Scientist: The target is bacterial arsenate reductase (glutaredoxin): MSLLNENKIHYTVIEYLKNPLSFNDVLLLSKKLSLDPREFVRKNEKDFKENNLELMIEDKNKMAQSISKFPKIMERPILVKGDKAIIGRPPENILKLVQK

The starting nanobody, numbered sequentially along its chain, is: DVQLVESGGGLVQPGGSLRLSCAASGFTFSKYLMGWFRQAPGKEREFIGAIDWTGEYKYYAISERGRFTISRDNSKNTLYLQMNSLRPEDTAVYYCAALRIYFLLSYDDDADDYWGQGTLVTVSS

Structure prediction before any mutation:
Amino acid sequence: MSLLNENKIHYTVIEYLKNPLSFNDVLLLSKKLSLDPREFVRKNEKDFKENNLELMIEDKNKMAQSISKFPKIMERPILVKGDKAIIGRPPENILKLVQK
Amino acid sequence: DVQLVESGGGLVQPGGSLRLSCAASGFTFSKYLMGWFRQAPGKEREFIGAIDWTGEYKYYAISERGRFTISRDNSKNTLYLQMNSLRPEDTAVYYCAALRIYFLLSYDDDADDYWGQGTLVTVSS
């Protein structure tokens, strides 16, 4: 809850829908997270199920294209510091960004 | 002009306590995750702990073993570190830092971290 409180006007789920990441932005995010695109998708989302995206999960490029096309499937919140990022669930993951 | 000014350092006997303060100005304090670090002579800077934007979540390095408590008062733009049961190994310069961590797609894309000049804590044995 506190991770979303003060910055909510600048980043929300609505921002992801209005300004979807491009394919290249998803690949850059994958690099910052040190995760493959399949590791930051929400498999329970309607768009994931209805578009059969499970069939694409082993292909990094197709999964990244799917995140760009269906932004609701992207995991959130994501926190960024410089060239690194982390999925902010659970909240203690933020320690990985503050320990240099 | 951004400033972080640590205070409250000094000489203390082993087993004693100190409360460090960090007064912030020149930026929006509540938009920064705040942290405490220390650097003993000849050693690399060491992370002590951090506190999120609202003060709700506090994160500590395992090495402090429950002796230190971080807090913040956003109405006073001030960060605190309460240090108890001090030991000679705690002798160091203590720094506060404002760490710019943001949610993805925030339009504030290039804010830097800010660092104070440090306050010396000496624990004499």

Colleague: All structures and binding outcomes here are computed predictions, with no experiments behind them.

Scientist: The binder's isoleucine 101, in CDR3, packs against target Leu79, Lys81, Ile94 and Leu97. Is it correct that changing it to leucine outperforms the starting design?

Colleague: Incorrect; it is predicted to underperform, so the start remains the parent. No reliable pose emerges. The two side chains are the same size, so branching may matter here.

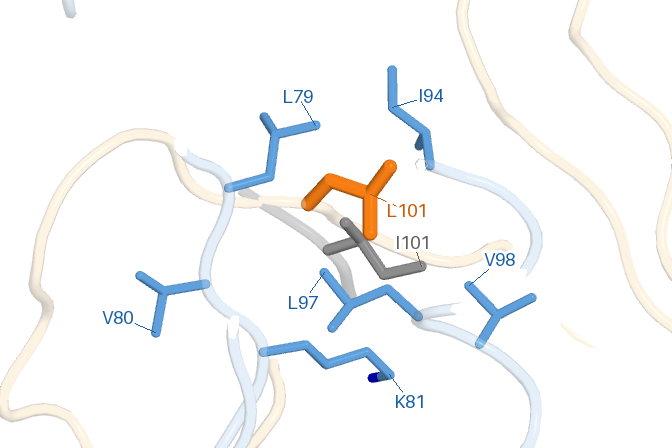
Isoleucine 101 (gray) to leucine (orange), with target residues including Leu79, Lys81, Ile94 and Leu97 in blue. Dashes in these pictures mark polar contacts in a single prediction; the discussion ignores those that don't recur across predictions.

Scientist: In CDR3, Asp113 forms a salt bridge with target Lys81. Weaker or stronger: aspartate 113 to glutamine?

Colleague: Far weaker in the prediction, with no dependable placement. Neutral glutamine cannot preserve the charge pair, which probably helps anchor the loop.

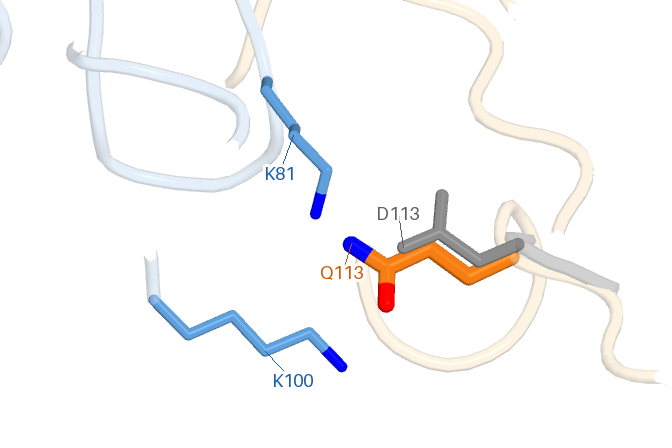
Aspartate 113 to glutamine, overlaid on the parent's pose beside target Lys81 and Lys100.

Scientist: CDR2's Glu56 only grazes target Ser2. Does changing glutamate 56 to arginine leave less affinity than the parent has?

Colleague: Yes, less predicted affinity, and the pose is uncertain. The charge reverses, but that faint contact doesn't explain the loss.

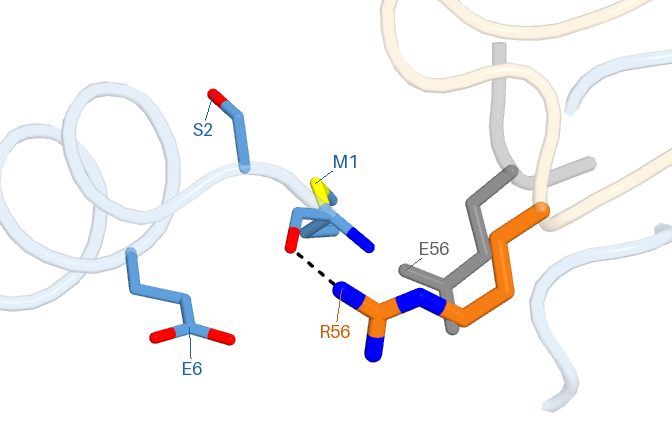
Glutamate 56 to arginine, near target Met1, Ser2 and Glu6.

Scientist: Back among target Leu79, Lys81, Ile94 and Leu97, does isoleucine 101 to tyrosine outperform the parent?

Colleague: No, it is modelled to underperform and finds no convincing pose. As with leucine, I suspect a poor fit in a site that suits isoleucine's shape.

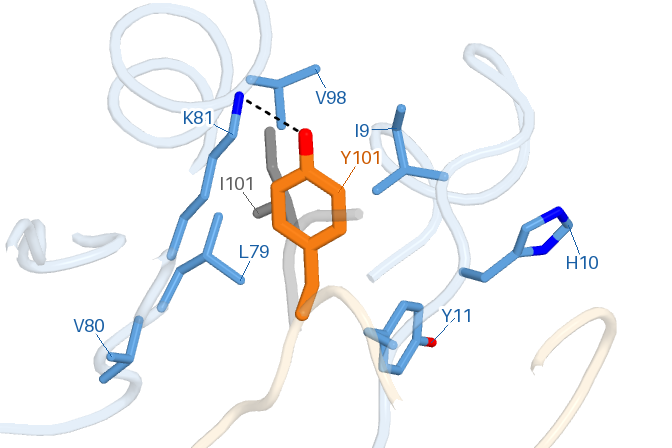
Isoleucine 101 to tyrosine, with target His10, Tyr11, Leu79 and Lys81.

Scientist: CDR3's Phe103 rests against target Leu4, Pro77 and Leu79. Weaker or stronger: phenylalanine 103 to isoleucine?

Colleague: Neither; predicted binding is about the same, and the parent stays. Isoleucine keeps target Leu4 and reaches Lys8 and Thr12, while the binder's Ile101 loses target Leu79. The gains and losses may cancel.

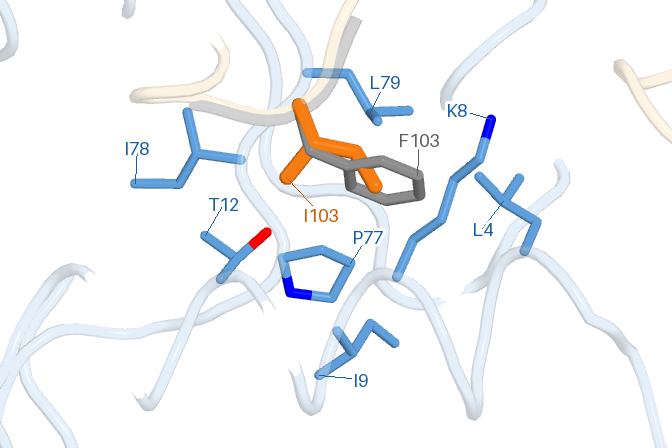
Phenylalanine 103 to isoleucine, among target Leu4, Lys8, Thr12, Pro77 and Leu79.

Scientist: Ser106 in CDR3 has no consistent contact with the target. Does the serine 106 to leucine mutant retain less affinity?

Colleague: No, it is predicted to hold more, and it becomes the parent. Leucine lies against target Tyr11 and Thr12, probably burying surface that the small, polar serine leaves exposed.

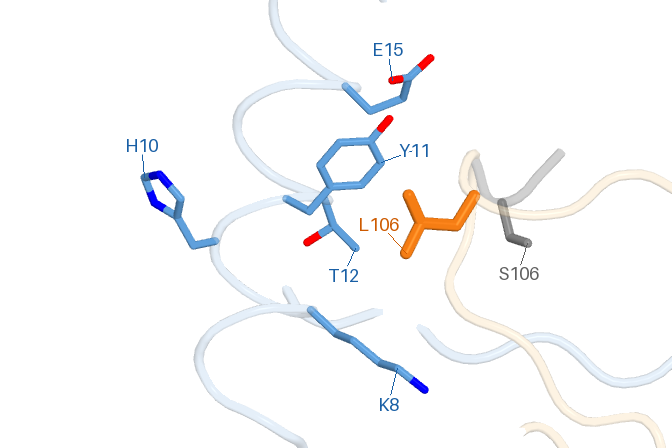
Serine 106 to leucine, near target Tyr11 and Thr12.

Scientist: In this parent, CDR3's Leu99 touches target Val98. Is it correct that leucine 99 to isoleucine improves binding?

Colleague: Incorrect; computed binding is far worse, with no trustworthy pose. Moving the branch closer to the backbone may disturb the base of the loop.

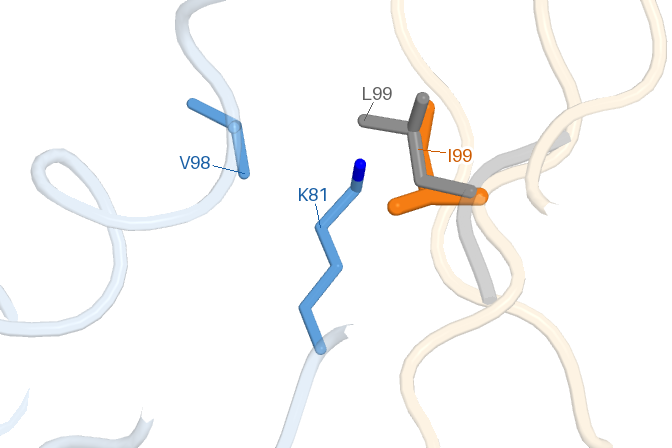
Leucine 99 to isoleucine, overlaid on the parent's pose beside target Lys81 and Val98.

Scientist: CDR3's Tyr102 packs against target Val80, and their backbones share a hydrogen bond. Weaker or stronger: tyrosine 102 to phenylalanine?

Colleague: Much weaker, by prediction, and the binder cannot be placed reliably. Only the hydroxyl is removed, and a backbone bond doesn't need it, so these contacts leave the result unexplained.

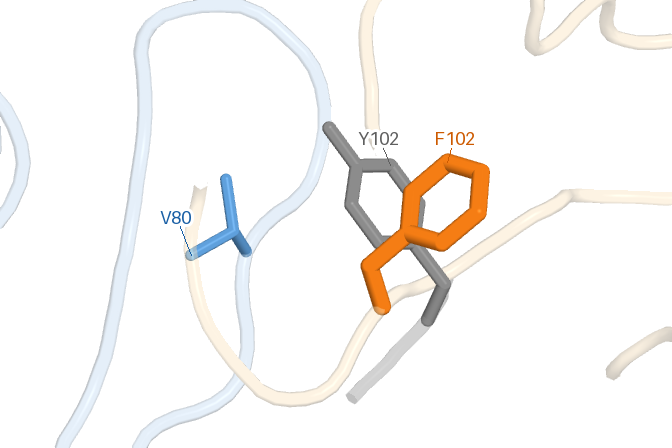
Tyrosine 102 to phenylalanine, beside target Val80.

Scientist: CDR2's Trp53 now just brushes target Leu3, Leu4, Lys8, Leu79 and Ile94. Does tryptophan 53 to tyrosine leave less affinity?

Colleague: Yes, far less is expected, and no clear pose forms. Perhaps the larger indole ring makes several light contacts that matter together.

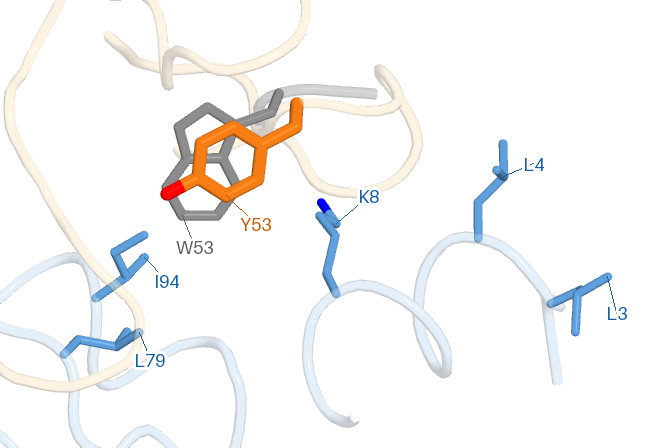
Tryptophan 53 to tyrosine, with target Leu3, Leu4, Lys8, Leu79 and Ile94.

Scientist: CDR1's Leu33 sits against target Ile94. Does leucine 33 to phenylalanine outperform the parent?

Colleague: It does in the prediction, and it is carried forward. The ring hardly meets Ile94, but the pose shifts. Binder Leu106 gains target Leu21, binder Tyr59 loses target Glu92 and Leu95, and binder Ile101 loses target Ile94. The benefit may come from reseating the whole binder.

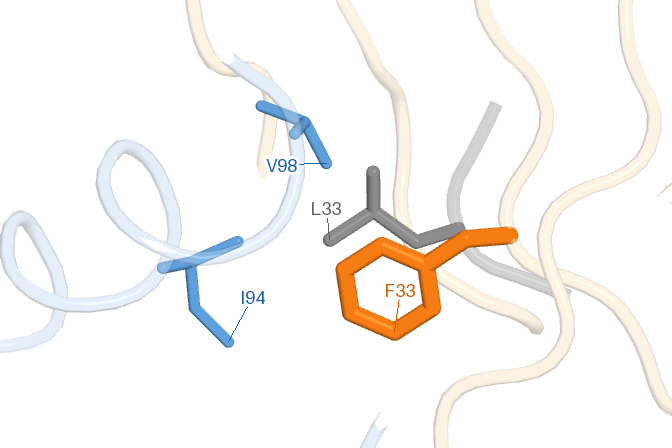
Leucine 33 to phenylalanine, near target Ile94 and Val98.

Scientist: The binder's Ile101 now contacts target Leu79, Lys81 and Leu97. Weaker or stronger: isoleucine 101 to leucine in this parent?

Colleague: Far weaker, as modelled, again without a dependable pose. The apparent preference for isoleucine's branching survives the shift.

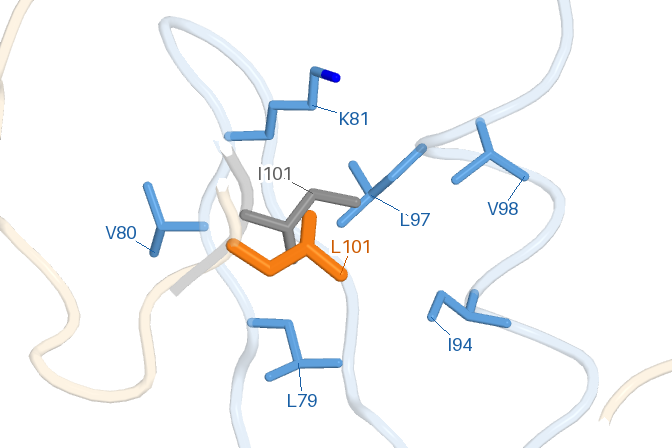
Isoleucine 101 to leucine, among target Leu79, Lys81, Ile94 and Leu97.

Scientist: CDR3's Arg100 skims target Val80 and Lys81. Does the arginine 100 to glutamine mutant retain less affinity?

Colleague: No, predicted affinity is about the same, so the parent stays. The pose moves, and glutamine only skims target Lys8, Val80 and Lys81. The positive charge seems dispensable.

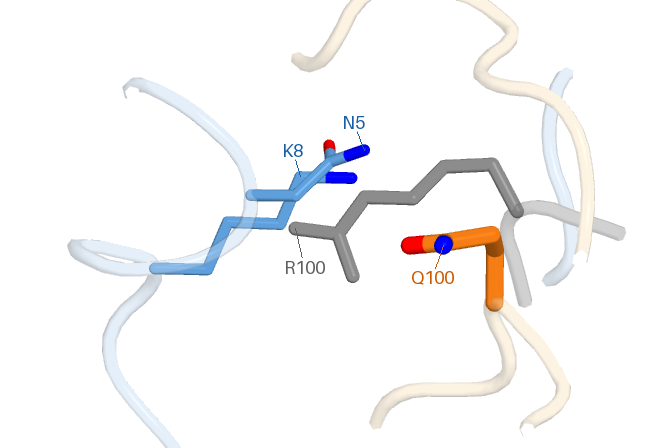
Arginine 100 to glutamine, near target Asn5 and Lys8.

Scientist: Take the same arginine, with its faint contacts to target Val80 and Lys81. Is it correct that arginine 100 to methionine outperforms the parent?

Colleague: Correct; it is predicted to bind better and becomes the parent. The pose shifts, and both Met100 and the binder's Val2 settle against target Leu4, while binder Thr28 forms hydrogen bonds with target Glu6. Glutamine also removes the charge without a gain, so methionine's hydrophobic packing is the likelier cause.

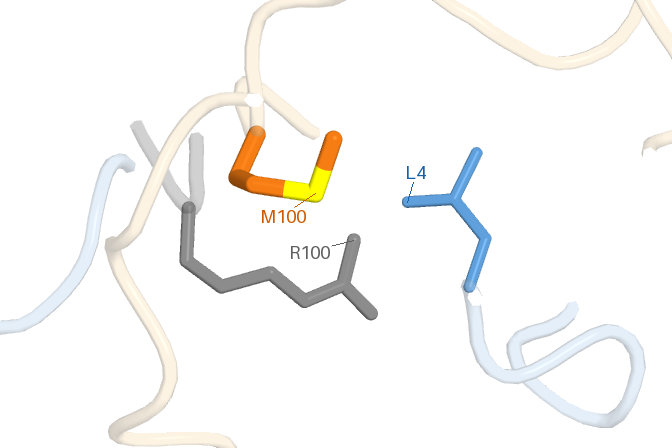
Arginine 100 to methionine, beside target Leu4.

Scientist: Next door, Ile101 still contacts target Leu79, Lys81 and Leu97. Weaker or stronger: isoleucine 101 to methionine?

Colleague: Far weaker in the prediction, with no settled pose. Like leucine and tyrosine, methionine lacks a branch at the beta carbon, which suggests that hydrophobicity alone is not enough.

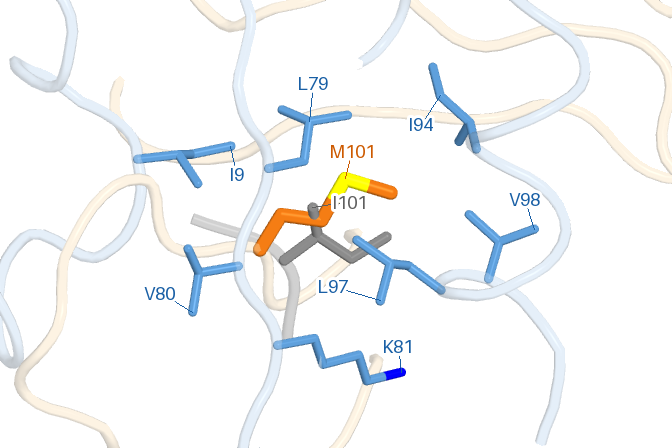
Isoleucine 101 to methionine, among target Leu79, Lys81 and Leu97.

Scientist: CDR1's Lys31 makes a backbone hydrogen bond to target His10. Does lysine 31 to threonine leave less affinity?

Colleague: Yes, much less, as computed. Threonine makes no lasting target contact. Binder Phe103 gains target Pro77 and binder Leu104 gains a backbone bond with target Ile78, but the binder's Val2 and Thr28 lose target Leu4 and Glu6. The side chain may influence how CDR1 presents its backbone.

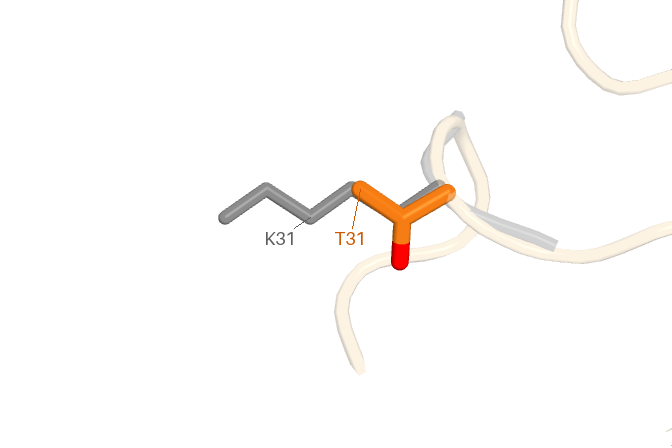
Lysine 31 to threonine, with the parent overlaid on the mutant's pose and no target residue close enough to draw.

Scientist: CDR3's Leu104 nestles among target Tyr11, Tyr16, Leu29, Met74 and Ile78. Does leucine 104 to valine outperform the parent?

Colleague: No, it is predicted to underperform by a wide margin. Valine trades target Tyr11 and Met74 for Leu21 and Val80, and pairs its backbone with Ile78. The pose shifts, bringing binder Phe33, Phe47 and Trp53 onto target Ile94, Gln99 and Lys8, respectively, while binder Val2 and Thr28 again lose target Leu4 and Glu6. The shorter side chain may seat the loop differently, at the expense of those distant contacts.

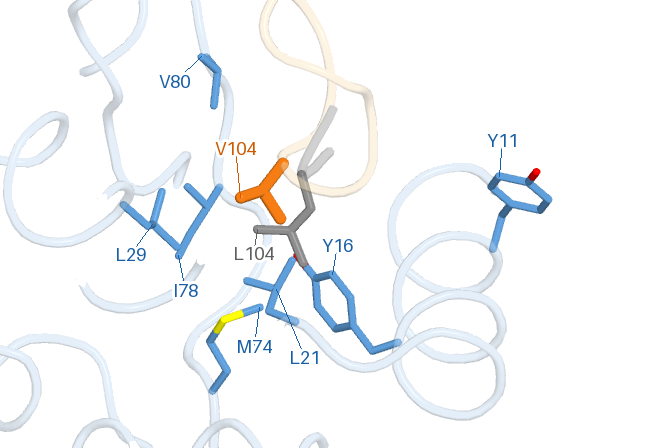
Leucine 104 to valine, among target Tyr11, Tyr16, Leu29, Met74 and Ile78.

Scientist: Return to the binder's Lys31 and its backbone bond to target His10. Weaker or stronger: lysine 31 to tyrosine?

Colleague: Far weaker, by prediction, with no credible pose. Both a small and a bulky replacement do poorly, so lysine's charge or flexibility may matter, though the backbone bond doesn't show why.

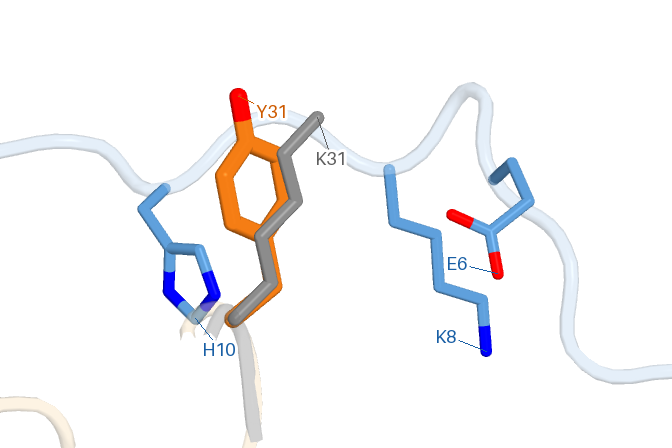
Lysine 31 to tyrosine, overlaid on the parent's pose near target Glu6, Lys8 and His10.

Scientist: CDR2's Tyr59 lies against target Pro91 and Ile94. Does the tyrosine 59 to asparagine mutant retain less affinity?

Colleague: Yes, far less predicted affinity, and its placement is uncertain. Small, polar asparagine probably cannot cover this hydrophobic helix surface as a ring does.

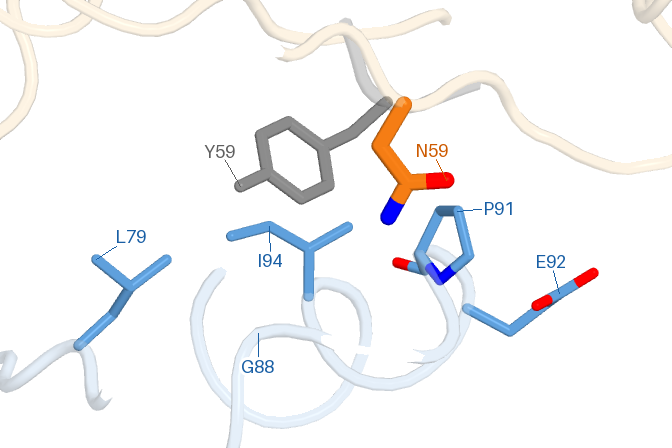
Tyrosine 59 to asparagine, overlaid on the parent's pose near target Pro91, Glu92 and Ile94.

Scientist: Which design comes out best overall?

Colleague: The one combining serine 106 to leucine, leucine 33 to phenylalanine and arginine 100 to methionine. Its predicted binding is far better than the start's, with moderate confidence in the modelled interface. Its sequence is: DVQLVESGGGLVQPGGSLRLSCAASGFTFSKYFMGWFRQAPGKEREFIGAIDWTGEYKYYAISERGRFTISRDNSKNTLYLQMNSLRPEDTAVYYCAALMIYFLLLYDDDADDYWGQGTLVTVSS

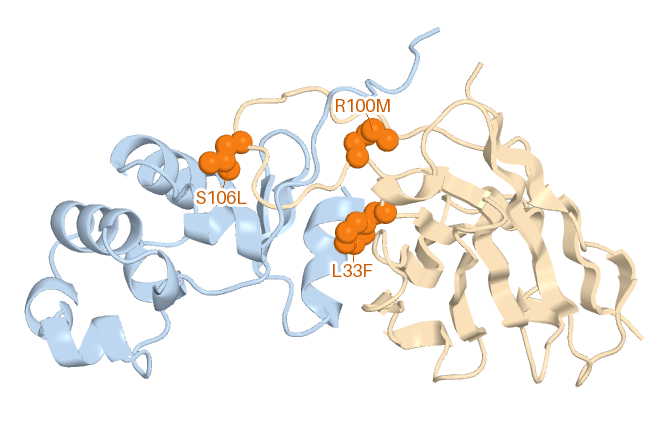
The whole final complex, with the target pale blue, the binder pale orange and the binder's Phe33, Met100 and Leu106 side chains as orange spheres.

Scientist: So what does this target want from a binder?

Colleague: The predictions favor a largely hydrophobic CDR3 along the target strand from Ile78 to Lys81 and the helices beside it. That means isoleucine at 101, tyrosine at 102 with its backbone paired to target Val80, leucines at 99 and 104, and aspartate at 113 opposite target Lys81. They also favor methionine at 100 against target Leu4, and leucine at 106, which ends up against target Leu21, Asp25, Leu29 and Lys32.

Outside CDR3, they favor keeping the binder's Lys31 and Glu56, along with aromatic Phe33, Trp53 and Tyr59. In the final model those rings meet target Leu79, His10, and Pro91 with Ile94, respectively.

They argue against neutralizing binder position 113, shrinking 53, 59 or 104, or assuming that a conservative replacement is safe. Position 103 tolerates isoleucine in the starting design, but moving a branch at 99 or 101, or dropping the hydroxyl at 102, costs predicted binding.